Scientist: The surface this antibody Fv covers is a mostly helical face of an OmpH family outer membrane protein from Negativicutes. Numbering is sequential along each chain.

The target: MKKLIATLMTAATLTFGVSATTFAAPQATTATTATVAYINTQVILSSYPGIENIAKEISDKQIALQNSFNEQAKTLDEQARQDLQVKLNKELAEFENSKMEPVQKAIGKAIEKVAKANKVDSIVNSNMMVFGGKDLTDEVVKSLK

The starting heavy and light chains: VH: EVQLVESGGGLVQPKGSLKLSCAASGFTFSDSWMNWVRQAPGKGLEWVARILTKSLDYVTYYADSVKDRFTISRDDSQSMLYLQMNNLKTEDTAMYYCVRIPFDYWGQGTSVTVSS VL: DIQMTQSPASLSASVGETVTITCRASGNVLGMLAWFQQKQGKSPQLLVYNADGLADGVPSRFSGSGSGTQYSLKINSLQPEDFGSYYCQHNLFVPFTFGGGTKLEIK

Predicted complex (target, then binder):
């Protein structure tokens, strides 16, 4: 159960990096004040409208699947319980992905819109910046409202 | 170098008021979401309040334990964060820390003691 | 609100040992979990962000892991400077709640 959620957070971070790179390449124009910008993807995710409800939905699904496992496992041998755990873990992962995919798409679109509006060549996650660049985090958050 | 320096703590009686300050330097304060976190003597950490940036209309958030008694505010021209504390209670006794998001830099704290 | 349950509350270990501290959230925090170290008389310092990201300047003997509601901080090859208190915190949405802390004492 817990391993599946760590995968979602890692994938969200990678998705943002790819989206910023793709947007910058086709325009080939010089930005006015900064050629590289950065965003704090943690802040953006935590500010996504309805993220609290999405987290609750995922938590509720996880609880429901655990209860289903507990009921079905009462009459199962060791191999059947293991097979059931694999099946329910897959079902949870698919549910998490279905809830997080629209979030990732909306954030990607907001990043793309903000990057275009600010005429930047590329956007990276803030943990990759050694120095310089413009912080576009608040503009992305505002774009998501 | 990022620095956050709290001040304004002290001894105050219950139902009294106190205003904490935090001087920020070494980063663009006006771009940063700011927080207060407190720690009662010998206890753990408790988040108190948050204030967003001007571009997000300076929206504020409070823990239930301090709501309607505390007011977080900022002065971006002076790089200052504030916490106005009214109607103080003995359970507000704590070290108060100024913290920027994403909680990567903390001040040294300023001590508040609420006692008769 | 999300409650953070941290264990153990206290821990005693020798230099060179490996220790693990755990943190359980009452609801899914989507990996938005941080770990802090607080040495006595000092302010907290960020060790880990996003469950498994090491903050700048943090030794590689520290590592974080976990997802959903279950998270861990592992300290390999304990050093004398590692004693103190450790806190987990979720930062997915307000209120940002902390675990009750783990006091690590070095023998």
């Amino acid at each position: 159960m817990k391993k599946l959620i760590a995968t979602l957070m890692t994938a969200a971070t990678l998705t943002f990096g790819v989206s910023a790179t793709t947007f910058a390449a086709p325009q080939a124009t010089t930005a006015t004040t900064a050629t590289v910008a950065y965003i704090n993807t943690q802040v953006i995710l935590s500010s996504y409208p309805g993220i609290e409800n999405i987290a609750k939905e995922i938590s509720d699904k996880q609880i429901a699947l655990q209860n289903s496992f507990n009921e079905q496992a009462k009459t199962l041998d060791e191999q059947a319980r293991q097979d059931l755990q694999v099946k329910l873990n897959k079902e949870l992962a698919e549910f998490e992905n279905s809830k997080m995919e629209p979030v990732q798409k909306a954030i990607g679109k907001a990043i793309e819109k903000v990057a275009k509006a600010n005429k930047v060549d590329s956007i990276v996650n803030s943990n990759m910046m050694v120095f310089g660049g413009k912080d576009l985090t608040d503009e992305v958050v505002k774009s998501l409202k | 170098e990022v620095q956050l320096v709290e001040s304004g703590g002290g001894l105050v009686q219950p139902k009294g008021s106190l205003k904490l300050s935090c001087a920020a330097s070494g980063f663009t304060f006006s771009d940063s979401w700011m927080n207060w976190v407190r720690q009662a003597p010998g206890k753990g950490l408790e988040w108190v309040a948050r204030i967003l940036t001007k571009s997000l209309d300076y929206v504020t958030y409070y823990a239930d334990s301090v709501k309607d008694r505390f007011t977080i505010s900022r002065d971006d021209s002076q790089s200052m964060l504030y916490l106005q504390m009214n109607n103080l209670k003995t359970e507000d006794t704590a070290m108060y820390y100024c913290v920027r998001i994403p909680f990567d830099y903390w001040g040294q704290g300023t001590s508040v003691t609420v006692s008769s | 609100d999300i409650q953070m349950t941290q264990s153990p509350a206290s821990l005693s270990a020798s230099v060179g040992e490996t220790v693990t501290i755990t943190c359980r959230a009452s609801g899914n925090v989507l990996g938005m979990l941080a770990w802090f170290q607080q040495k006595q008389g000092k302010s907290p310092q960020l060790l880990v962000y996003n469950a498994d990201g090491l903050a700048d300047g943090v030794p590689s003997r520290f590592s974080g892991s976990g997802s959903g509601t279950q998270y861990s901080l592992k300290i390999n090859s304990l050093q004398p400077e590692d004693f103190g208190s450790y806190y987990c915190q979720h930062n997915l949405f307000v209120p940002f709640t902390f675990g009750g802390g783990t006091k690590l004492e070095i023998k």

What sits where?

Colleague: Every structure and binding effect here is computed, not measured. The heavy chain meets target V43 and the stretch from D138 to K142. The light chain lies mainly along target Q42 to S59.

Scientist: Light M32, in CDR-L1, rests against target Q42 and L45. I need something at least as good as the start. Does M32L clear that bar?

Colleague: Yes, it is predicted to surpass it, and becomes the working design. Leucine keeps both contacts and adds target S46. Its branched, less flexible side chain probably fills this spot more snugly.

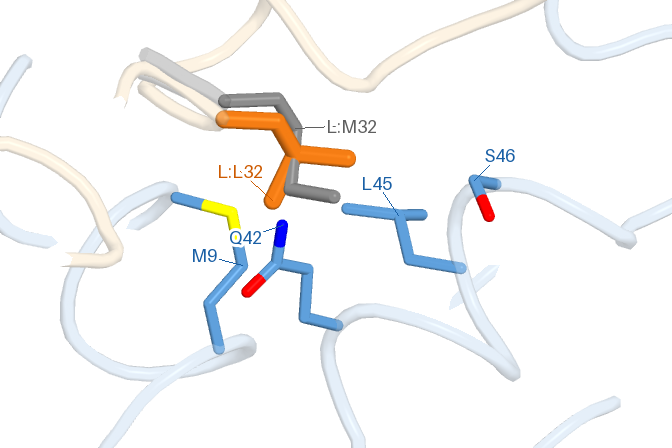
Light M32L near target Q42, L45 and S46, with the old side chain gray, the new one orange and the target blue. The close-ups each come from a single predicted structure, whose polar contacts are dashed; the text counts only contacts that most of the models share.

Scientist: Next come heavy L56K with light G27Y, N28S and F93Y. Heavy L56 lies against target D138, V141 and K142. Light G27 grazes target S59, N28 makes a backbone hydrogen bond to it, and F93 contacts target E52. Does this mutant bind less well than the working design?

Colleague: Yes, far less well in the prediction, which finds no reliable placement. Lysine beside target K142 could be repelled, but these swaps can't be judged separately.

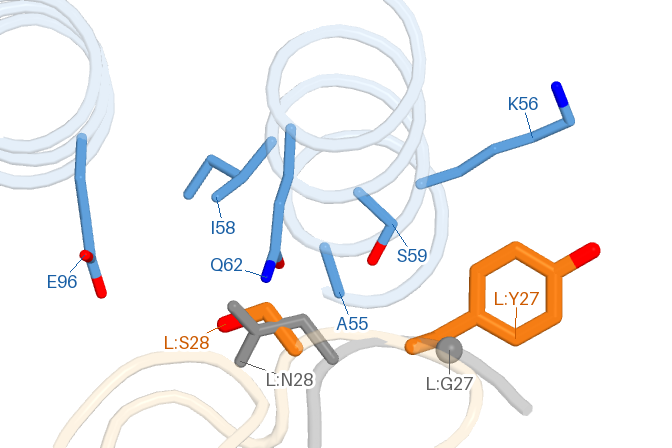
Light N28S and G27Y near target A55, I58 and S59.

Scientist: Light L32 touches target Q42, L45 and S46. Would L32V leave binding unaffected?

Colleague: No, predicted binding drops. Valine keeps only Q42, and is probably too short to reach the others.

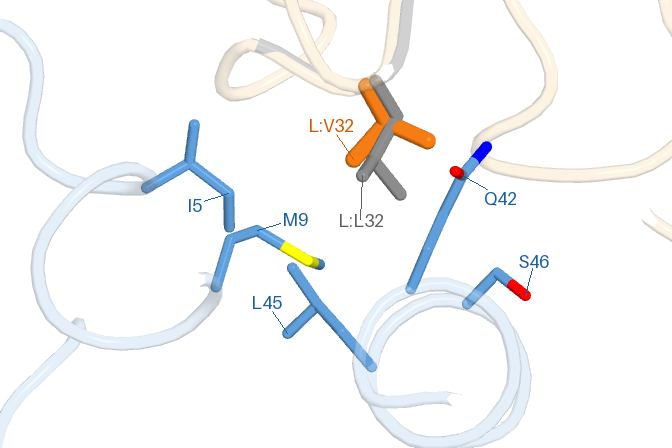
Light L32V near target Q42, L45 and S46.

Scientist: Light L30, also in CDR-L1, sits against target I51 and A55. Claim: the L30R mutant and the working design bind about equally. True or false?

Colleague: False; it is predicted to bind far worse, with no dependable pose. That patch is hydrophobic, so burying a long, charged side chain there is likely costly.

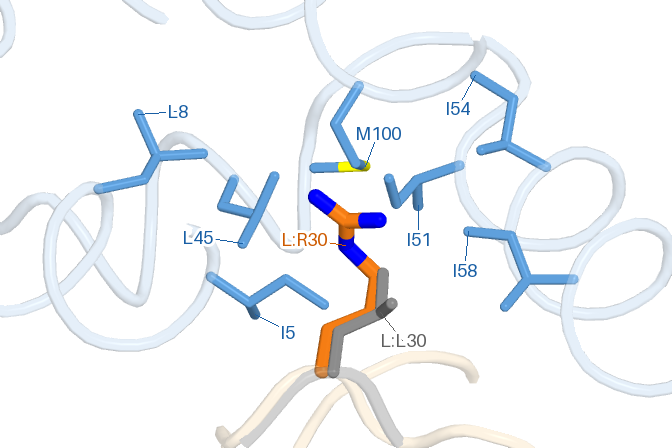
Light L30R, laid onto the working design's pose, near target L45, I51 and I58.

Scientist: Heavy W33, in CDR-H1, leans on target V43 and hydrogen-bonds to D138. What is the expected effect of W33S?

Colleague: It is expected to diminish binding greatly. Serine makes no lasting contact, and heavy I101 loses target V43 too, although light N91 gains a hydrogen bond to target Q42. Tryptophan offers a broad ring and a hydrogen-bond donor together, and may also brace its neighbour.

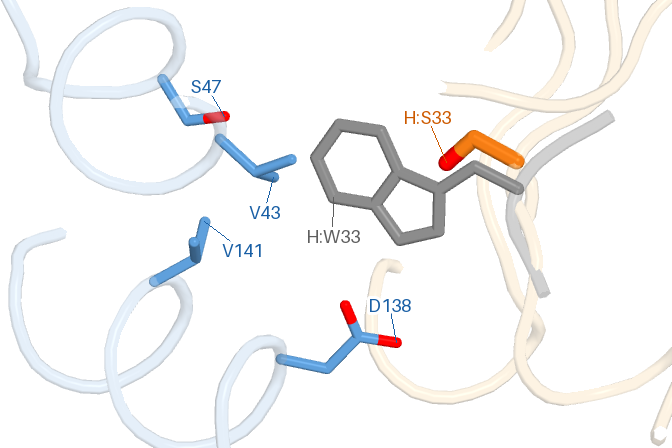
Heavy W33S near target V43, D138 and V141.

Scientist: Take heavy W33V with light G27K, N28H and F93V. That changes the tryptophan on target V43 and D138, the pair beside S59, and the ring on E52. What does it do to binding?

Colleague: It sharply weakens predicted binding, and the complex can't be placed with confidence. Losing the tryptophan may be enough, given W33S, but the light swaps could contribute.

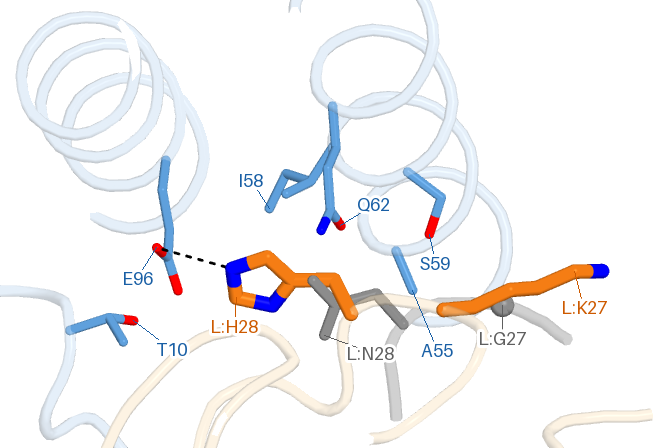
Light N28H and G27K near target I58, S59 and Q62.

Scientist: Now heavy W33S and S55K with light L32F and L92W. Besides the W33 and L32 contacts, heavy S55 hydrogen-bonds to target D138, and light L92 brushes target S46, I51 and A55. Does this mutant at least match the working design?

Colleague: No, it is predicted to fall far short, without a trustworthy pose. W33S is damaging alone, so this says little about the rest.

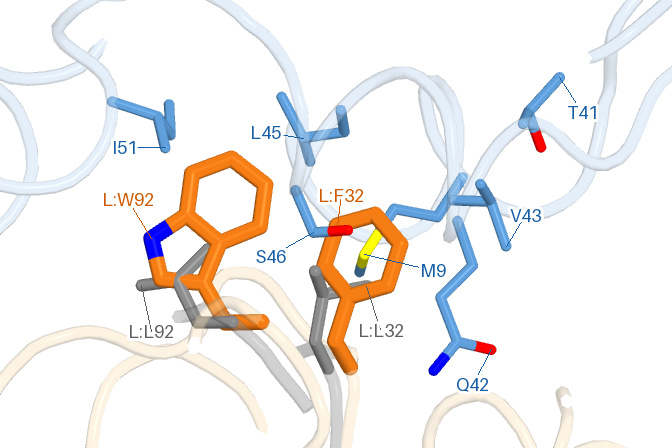
Light L32F and L92W, laid onto the working design's pose, near target Q42, L45, S46 and I51.

Scientist: And light L32F alone, replacing the leucine against target Q42, L45 and S46? Does it bind less well?

Colleague: Yes, much less well by prediction, and no clear binding position emerges. The ring is probably too bulky and rigid. With valine apparently too short and methionine workable, this looks like a site for a medium-sized side chain.

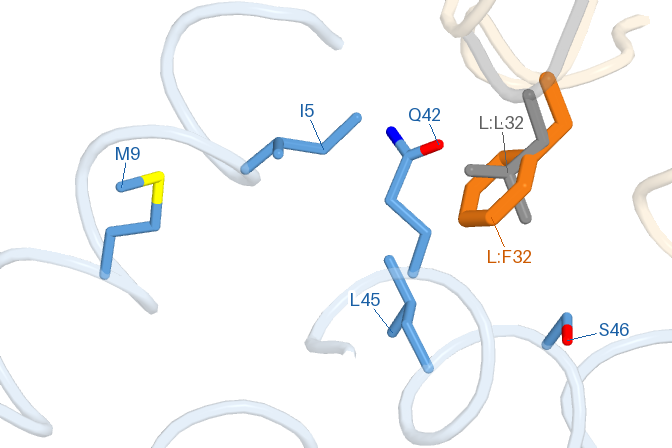
Light L32F near target Q42, L45 and S46.

Scientist: Combine light L32F with heavy S55K, L56I and I101D. Light L32 sits by target Q42, heavy S55 and L56 meet target D138, and heavy I101, in CDR-H3, rests on target V43. Is binding unaffected?

Colleague: No, it is predicted to plunge, leaving the pose uncertain. L32F could account for that. Aspartate against a hydrophobic valine also seems unfavorable, but its effect isn't isolated.

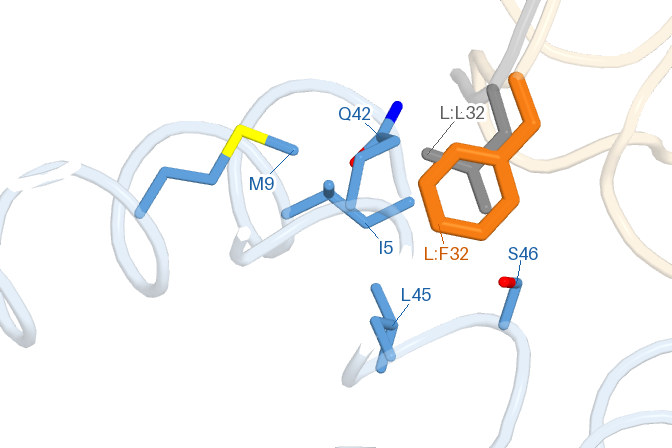
Light L32F, from the combined mutant, near target Q42, L45 and S46.

Scientist: Consider heavy L56V and I101D with light L92W and V94L. Heavy L56 covers target D138, V141 and K142, and I101 covers V43. Light L92 skims the helix around target I51, while V94 has no stable contact. True or false: this binds about as well as the working design?

Colleague: False; the prediction is far worse, with no convincing placement. A charge against target V43 or crowding by the new tryptophan might explain it, though neither swap appears alone.

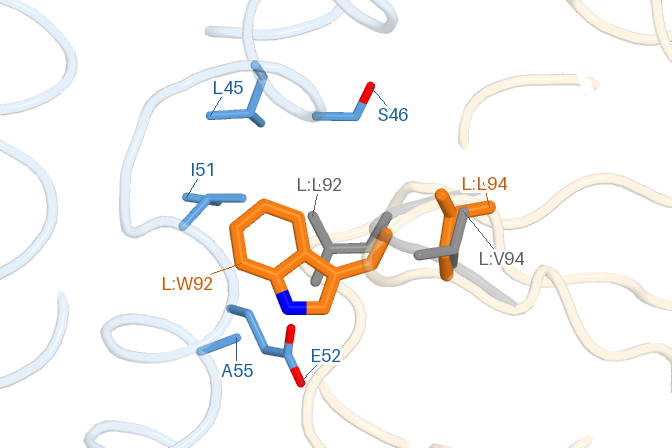
Light L92W and V94L, laid onto the working design's pose, near target S46, I51 and E52.

Scientist: Light G31 only grazes target I5. What should I expect from G31A?

Colleague: Essentially no effect on predicted binding. Alanine has no persistent target contact, so its methyl seems tolerated without adding anything. The working design keeps glycine.

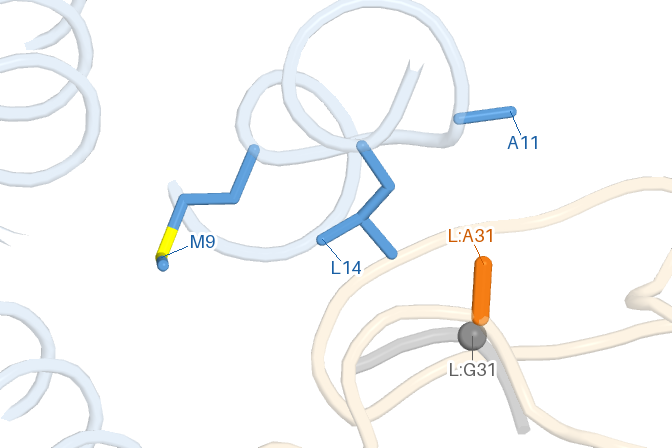
Light G31A with target M9, A11 and L14.

Scientist: Light N28, in CDR-L1, hydrogen-bonds to target S59 through the backbone. What does N28Y do to binding?

Colleague: It strengthens predicted binding and joins the working design. The backbone bond stays, and tyrosine now lies against target I58, S59 and Q62. Its ring likely covers helix surface that asparagine leaves largely exposed.

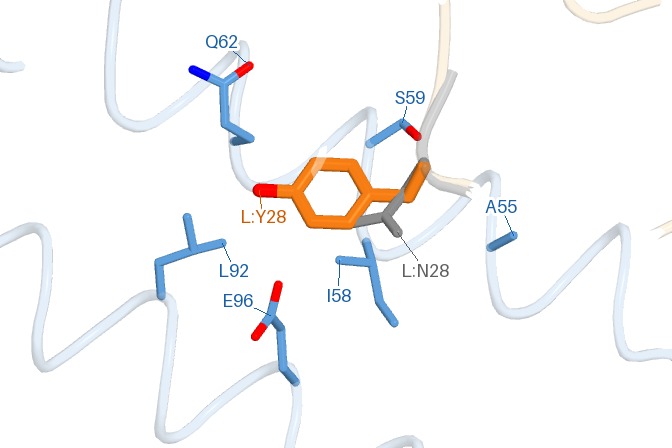
Light N28Y near target I58, S59 and Q62.

Scientist: Next are heavy P102T and light G27T, N91T and F93V. Heavy P102 lightly touches target N40 and Q42. Light G27 grazes target S59, N91 brushes Q42 and S46, and F93 rests on E52. Is this at least as good as the working design?

Colleague: Yes, it is predicted to be better, and all these swaps carry forward. Heavy T102 settles against target Q42, light V93 retains E52, and light T27 and T91 make only glancing contacts. Heavy W33 gains target V141, and light Y28 and L30 gain A55, though Y28 loses its backbone bond. The interface may seat more closely overall, but no single swap can take the credit.

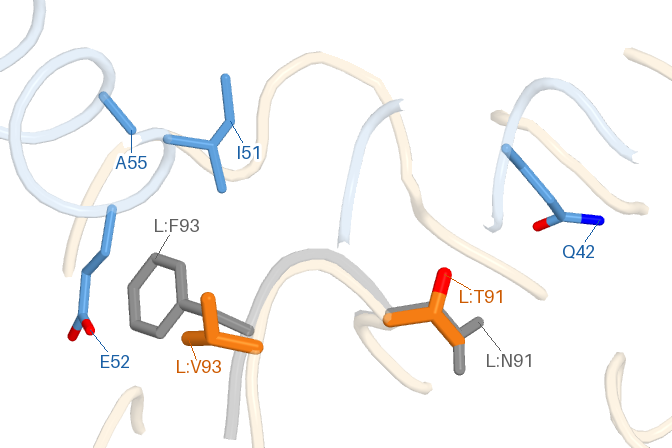
Light F93V and N91T near target Q42, I51 and E52.

Scientist: Heavy T102 now contacts target Q42. Does the T102F mutant bind less well?

Colleague: Yes, the model has it binding less well. Yet phenylalanine touches target V43 and S46 as well as Q42, so the contacts don't explain the drop. Perhaps the ring crowds a space that accepts the smaller proline and threonine.

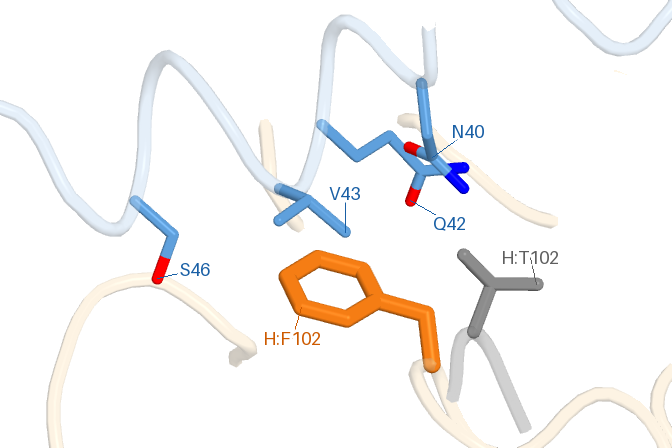
Heavy T102F near target N40, Q42, V43 and S46.

Scientist: What about heavy W33G and T53I with light Y28D and L92V? Heavy W33 contacts target V43, V141 and D138, and T53 hydrogen-bonds to D138. Light Y28 spans target A55, I58, S59 and Q62, and L92 rests on I51. Would binding stay the same?

Colleague: No, a large drop is predicted, with no credible pose. Both aromatic rings go, along with side chains that donate hydrogen bonds to target D138. The losses probably compound, but their shares are unknown.

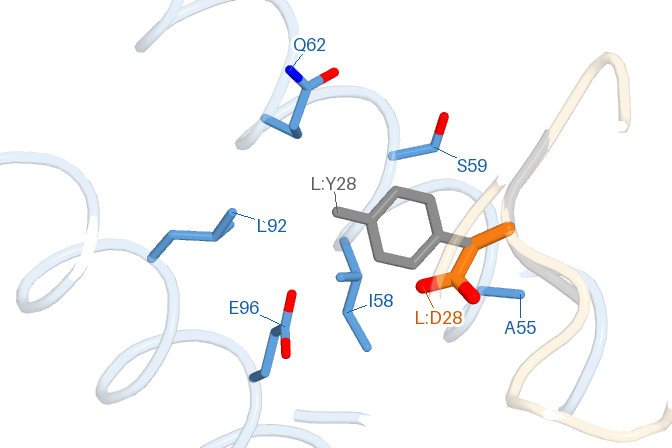
Light Y28D, laid onto the working design's pose, near target A55, I58, S59 and Q62.

Scientist: Heavy D31, in CDR-H1, just brushes target D135. Claim: D31R and the working design bind about equally. True or false?

Colleague: True, about equally in the prediction, so the swap isn't kept. Arginine forms salt bridges with target D138 and E139 and hydrogen-bonds to the D135 backbone, while light T27 gains a hydrogen bond to target S59. Shedding water and immobilizing a flexible side chain may offset those gains.

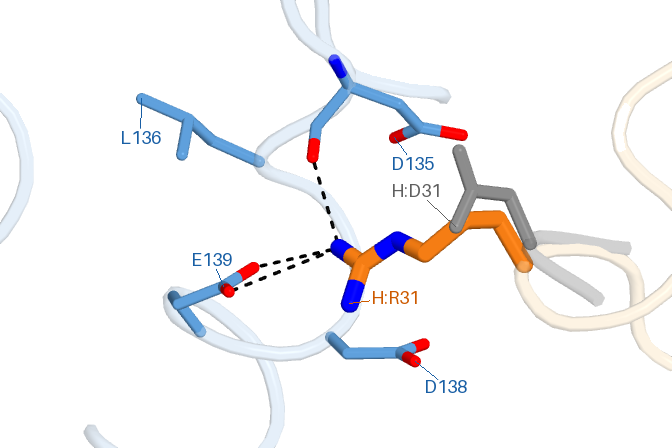
Heavy D31R near target D135, D138 and E139.

Scientist: Which design is best overall?

Colleague: The one with heavy P102T and light G27T, N28Y, M32L, N91T and F93V. It is predicted to bind far better than the start, with a confidently modelled interface.

Its sequences: VH: EVQLVESGGGLVQPKGSLKLSCAASGFTFSDSWMNWVRQAPGKGLEWVARILTKSLDYVTYYADSVKDRFTISRDDSQSMLYLQMNNLKTEDTAMYYCVRITFDYWGQGTSVTVSS VL: DIQMTQSPASLSASVGETVTITCRASTYVLGLLAWFQQKQGKSPQLLVYNADGLADGVPSRFSGSGSGTQYSLKINSLQPEDFGSYYCQHTLVVPFTFGGGTKLEIK

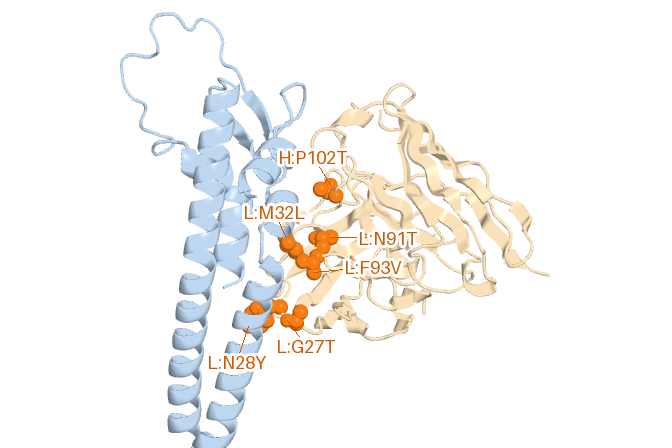
The whole final complex, with the target pale blue, the binder pale orange and the changed side chains as orange spheres.

Scientist: So what does this target want from a binder?

Colleague: On the heavy chain, the predictions favor tryptophan at 33, bridging target V43, V141 and D138, and a small residue at 102 beside Q42. The best design also keeps heavy T53 and S55 hydrogen-bonding to D138, L56 against V141 and K142, and I101 on V43, though none is varied alone.

On the light chain, they favor tyrosine at 28 along target I58 to Q62, a hydrophobic leucine at 30 against I51 and A55, and leucine at 32 against Q42, L45 and S46. Light L92 and V93 cover target I51 and E52, while Y49 hydrogen-bonds to N127 and N50 meets Q42.

They argue against shrinking heavy W33, arginine at light 30, valine or phenylalanine at light 32, and phenylalanine at heavy 102. Extra salt bridges from heavy 31 bring no predicted gain, so a close fit seems to matter more than simply adding contacts.